# Side-chain substitutions in a nanobody against an ABC transporter ATP-binding protein

This site asks a binder to accommodate charged, nonpolar and backbone groups within a small area. An acidic helix lies beside a strand bearing valines, and nearby loops offer little side chain to grip. The target is a putative ABC transport system ATP-binding protein from Actinomycetes, possibly a single domain of it, and the binder is a nanobody (VHH) of 126 residues. All structures and effects described here come from computation, not experiment.

Target sequence: MEFACELLGVRKTYGDRPVLTDFDLRIRKGEFVVLTGASGTGKSTVLNLIGLLDAPDSGQVRILGEQAPRPRTRAANLQRRYRLGYLFQNFALIDNESVAHNLRVALTYAERGTPKRERIAQALARVGMPGAGDRRVFSLSGGEQQRVAVARLLLKPCDIVLADEPTGSLDAENREVILDLLGKLNESGKTIIVATHDDAVAERCSRVEVLCTRRPTGRNQKQ

Starting nanobody sequence: QVQLVESGGGPVEAGGSLRLSCAASGRTFDIRRMAWFRQAPGKEREFLSVLYSKNGATSIADSVKGRFTMSRDPAKITVYLQMNGLKPEDTAVYYCAARLPLSKIPPYEEEGYDDWGQGTQVTVSS

Numbering is sequential along each chain and follows no antibody scheme. The target's helix carries D199, A200, A202 and E203, its strand runs from R207 to V210, and the loop residues include G37, A38 and H197. Each design makes one substitution in the best design so far and is compared with it.

## Y52H

If Y52H is made in CDR2, the binder is predicted to bind the target far worse. The tyrosine rests against target D199, A202 and V208, spanning helix and strand. Histidine yields no reliable model of the complex, perhaps because its smaller, more polar ring cannot cover the same surface.

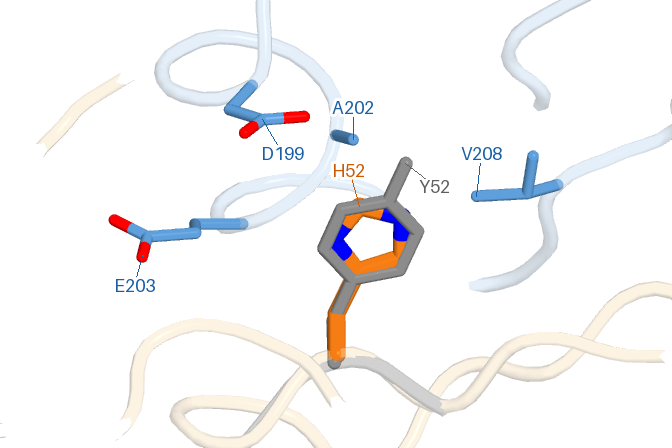
Y52H laid onto the earlier design's pose near target D199, A202, E203 and V208, with the old side chain gray, the new one orange and target residues blue. The close-ups each come from a single predicted structure, whose polar contacts are dashed; only those that persist from model to model count as bonds in the text.

## S59V

After S59V, the binder shows a loss in predicted affinity. This CDR2 serine lies against target V208 and hydrogen-bonds to the backbone of V208 and V210. The valine variant cannot be placed with confidence, but the missing hydroxyl and added bulk probably suit the polar strand edge poorly.

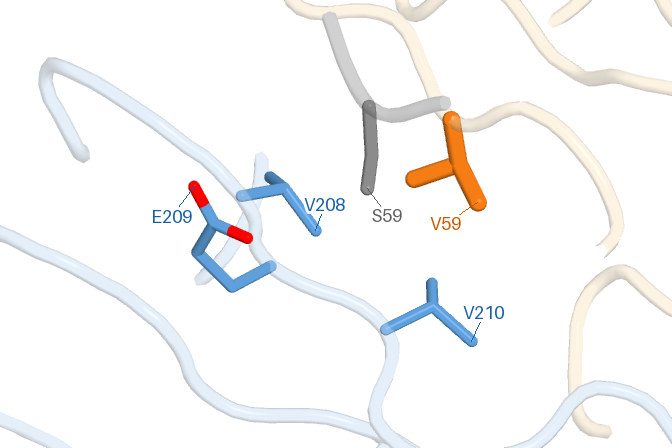
S59V beside target V208, E209 and V210.

## Y108F

With Y108F in CDR3, computed affinity is about the same. The tyrosine contacts target G37, A38 and V210 and hydrogen-bonds to the A38 backbone. Phenylalanine gives up that bond, keeps the packing and adds T213, suggesting that the ring matters more than the hydroxyl. The starting design is retained.

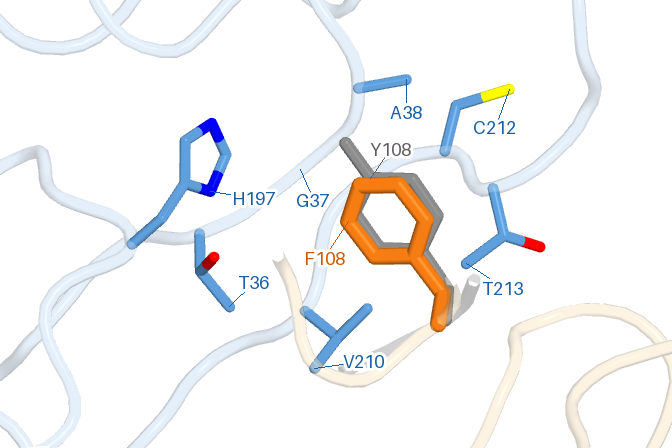
Y108F among target T36, G37, A38, H197, V210, C212 and T213.

## P107I

If P107I is made, the binder is expected to bind far better. The CDR3 proline packs against target T36, whereas isoleucine reaches V210 as well, plausibly burying more nonpolar surface. Other binder residues adjust: Y52 trades target V208 for E203, L102 also meets E203, and K104 gains a hydrogen bond to the T167 backbone. Some of the benefit may therefore come from the loop resettling once proline is removed. P107I is carried forward.

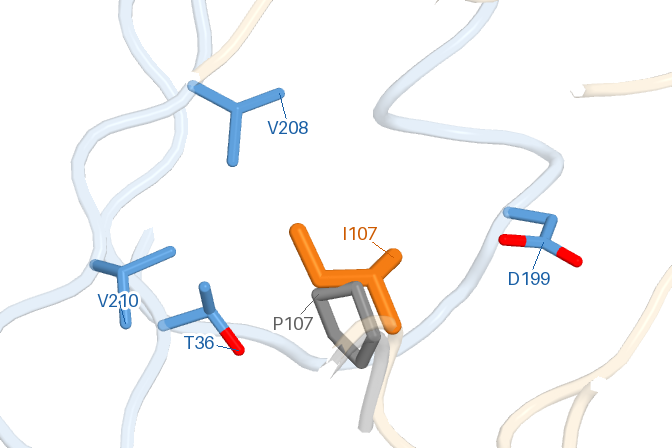
P107I with target T36, D199, V208 and V210.

## P101R

After P101R, predicted affinity falls far below that of the best design so far. This CDR3 proline only grazes target D199, and the arginine variant has no dependable bound model. The contacts do not explain so large a loss.

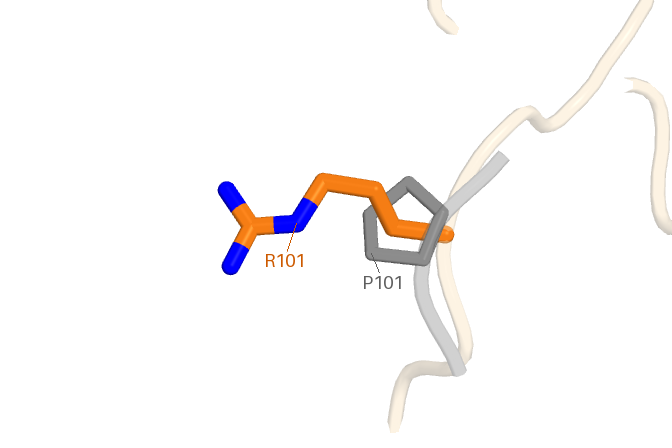
P101R, with no target residue close enough to be drawn.

## L102K

With L102K in CDR3, modelled affinity is much worse. Leucine lies along the target helix, touching D199, A200 and E203. Lysine might seem suited to these acids, yet no trustworthy pose emerges. Its slender chain may replace leucine's packing poorly while bringing a charge that is costly to bury.

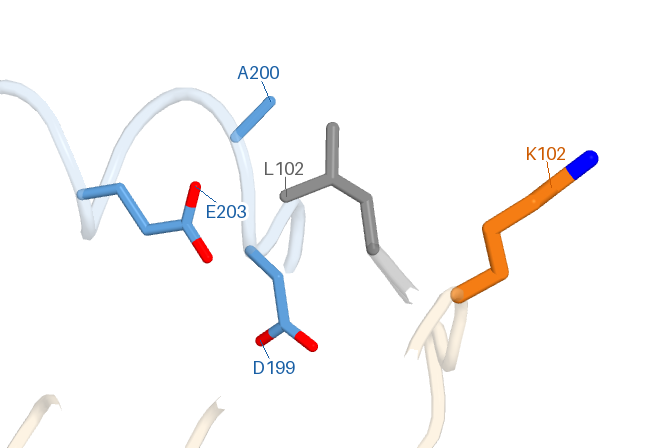
L102K against target D199, A200 and E203.

## R32N

If R32N is made in CDR1, the binder is predicted to bind worse. Arginine forms a salt bridge with target E203, which the shorter, neutral asparagine scarcely reaches. Binder K104 gains a hydrogen bond to the target G168 backbone, but Y52 loses E203 and I107 loses V210. The broken ion pair is the likeliest cause.

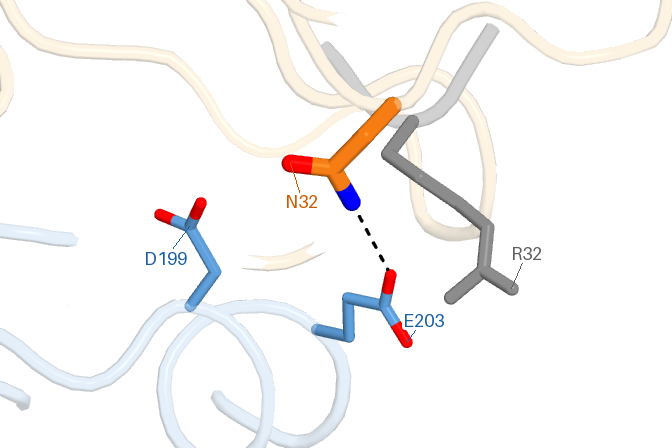
R32N near target D199 and E203.

## S103D

After S103D, the binder shows a loss in computed affinity. This CDR3 position hydrogen-bonds to target D199 through its backbone, and aspartate preserves that bonding. It also places a negative charge close to D199, so repulsion probably accounts for the result.

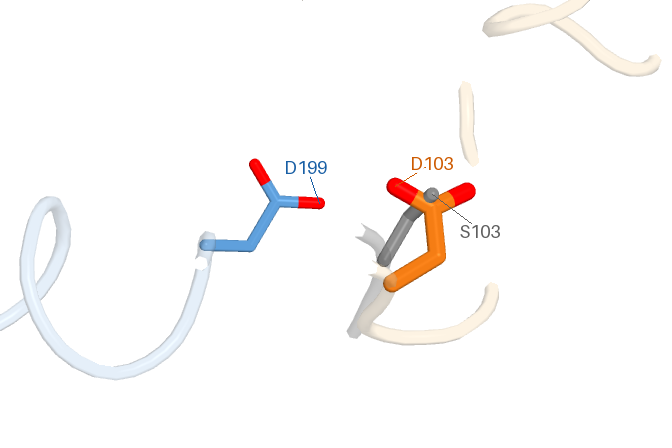
S103D beside target D199.

## R33H

With R33H in CDR1, predicted affinity drops sharply. Arginine packs against target D199 and forms a salt bridge with it. Histidine hydrogen-bonds to D199 and touches both D199 and E203, while binder R99 takes up a salt bridge with D199. Binder Y52, however, loses its hydrogen bond to D199 and its packing on D199 and E203, regaining only V208. The replacement bridge apparently cannot make up for the original arrangement.

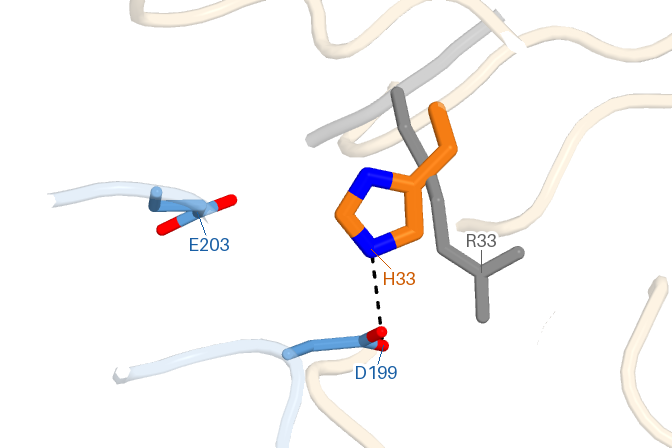
R33H with target D199 and E203.

## Y52K

If Y52K is made, the binder is expected to bind far worse. In the best design so far, this tyrosine hydrogen-bonds to target D199 and lies against D199, A202 and E203. Lysine, like histidine, gives no credible complex, suggesting that a positive charge cannot stand in for the broad phenolic ring, even among acids.

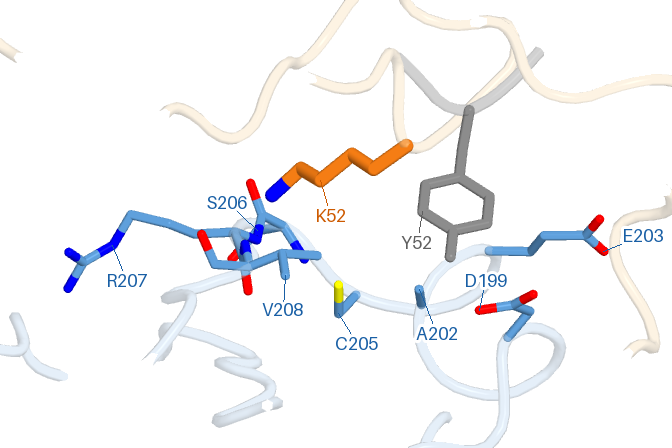
Y52K near target D199, A202, E203 and the stretch from C205 to V208.

## Y108W

After Y108W, the binder shows a loss in predicted affinity. Here the tyrosine hydrogen-bonds to the backbone of target G37 and A38 and contacts those residues, H197 and T213. Tryptophan adds T36 and V210 but forfeits the hydrogen bonds, while binder I107 loses V210 and Y52 loses E203. Since phenylalanine is tolerated without a hydroxyl in the starting design, crowding by the larger ring is the more plausible explanation.

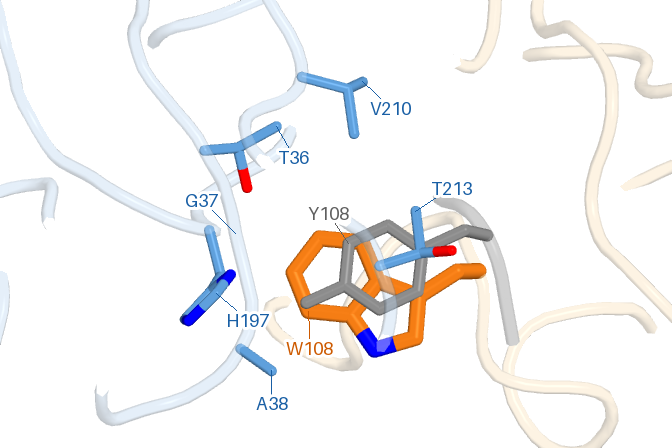
Y108W among target T36, G37, A38, H197, V210 and T213.

## P101E

With P101E, computed affinity improves. Glutamate, like proline, only brushes target D199, so the contacts offer no explanation. The contrast with arginine hints at a charge effect, possibly within a binder that already carries R32, R33 and R99. P101E joins P107I in the best design so far.

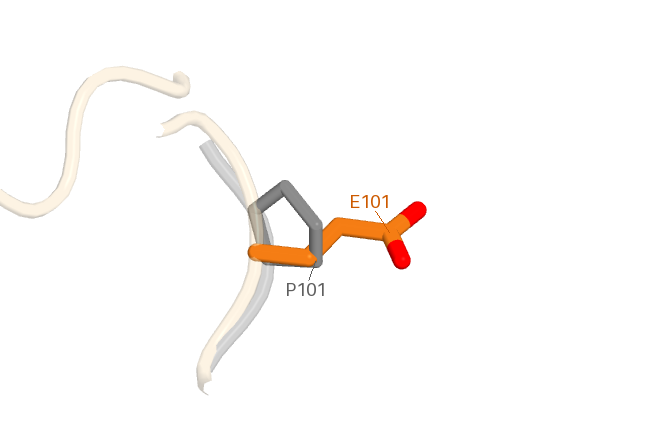
P101E, with no target residue near enough to be shown.

## A57V

If A57V is made in CDR2, the binder is predicted to bind better. Alanine makes only marginal contact with target A202, C205, S206 and R207. Valine packs against S206, R207 and V208, probably filling space beside the strand, although binder Y52 loses contact with E203. A57V is also kept.

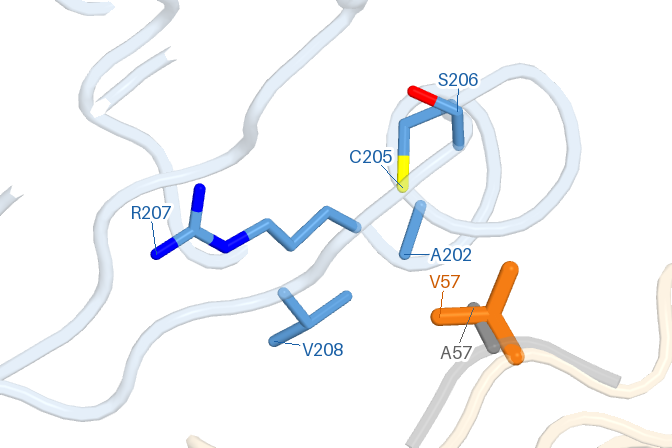
A57V beside target A202, C205, S206, R207 and V208.

## L102R

After L102R, predicted affinity is on a par with the best design so far. Arginine keeps leucine's packing on target D199 and A200 and forms salt bridges with E176 and E203, but it also approaches the positively charged R175. These effects may cancel. The contrast with lysine, tried in an earlier background, could reflect arginine's longer reach and flat guanidinium group. Leucine is retained.

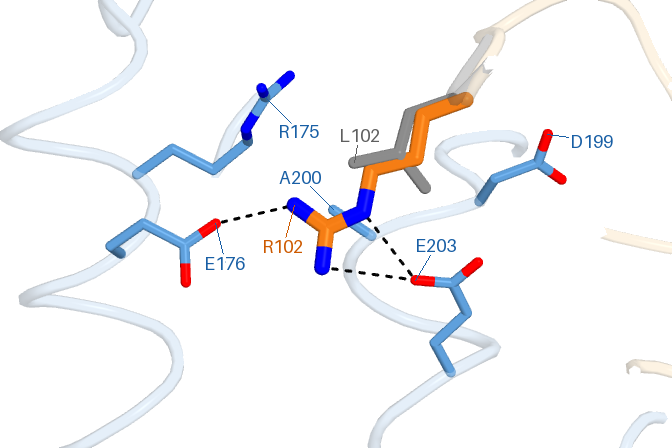
L102R among target R175, E176, D199, A200 and E203.

## The resulting design

The best design overall combines A57V, P101E and P107I. It is predicted to bind far better than the starting nanobody, and its interface is modelled with confidence.

Final nanobody sequence: QVQLVESGGGPVEAGGSLRLSCAASGRTFDIRRMAWFRQAPGKEREFLSVLYSKNGVTSIADSVKGRFTMSRDPAKITVYLQMNGLKPEDTAVYYCAARLELSKIPIYEEEGYDDWGQGTQVTVSS

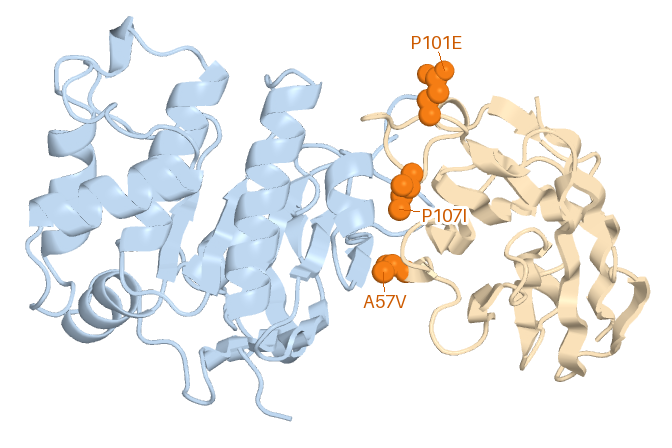
The whole final complex, with the target pale blue, the binder pale orange and side chains that differ from the start as orange spheres.

## What the target wants from a binder

At the acidic helix, the predictions favor binder arginines at 32 and 33, paired with target E203 and D199, and tyrosine at 52 covering D199 and A202. Position 102 suits leucine and tolerates arginine, while serine at 103 allows backbone bonding to D199 without repulsion.

Along the strand and adjoining loop, they favor branched nonpolar side chains at 57 and 107, against target V208 and against T36 and V210 respectively. Position 59 suits serine, which bonds to the strand backbone, and 108 suits a single aromatic ring over G37 and A38. Glutamate is preferred at 101, for reasons the contacts leave open.

The predictions disfavor shorter, neutral replacements for the CDR1 arginines, histidine or lysine at 52, valine at 59, arginine at 101, lysine at 102, aspartate at 103 and tryptophan at 108. Although the helix is acidic, added positive charge brings no predicted gain at any position tried, and the clearest modelled benefit comes from extending nonpolar contact.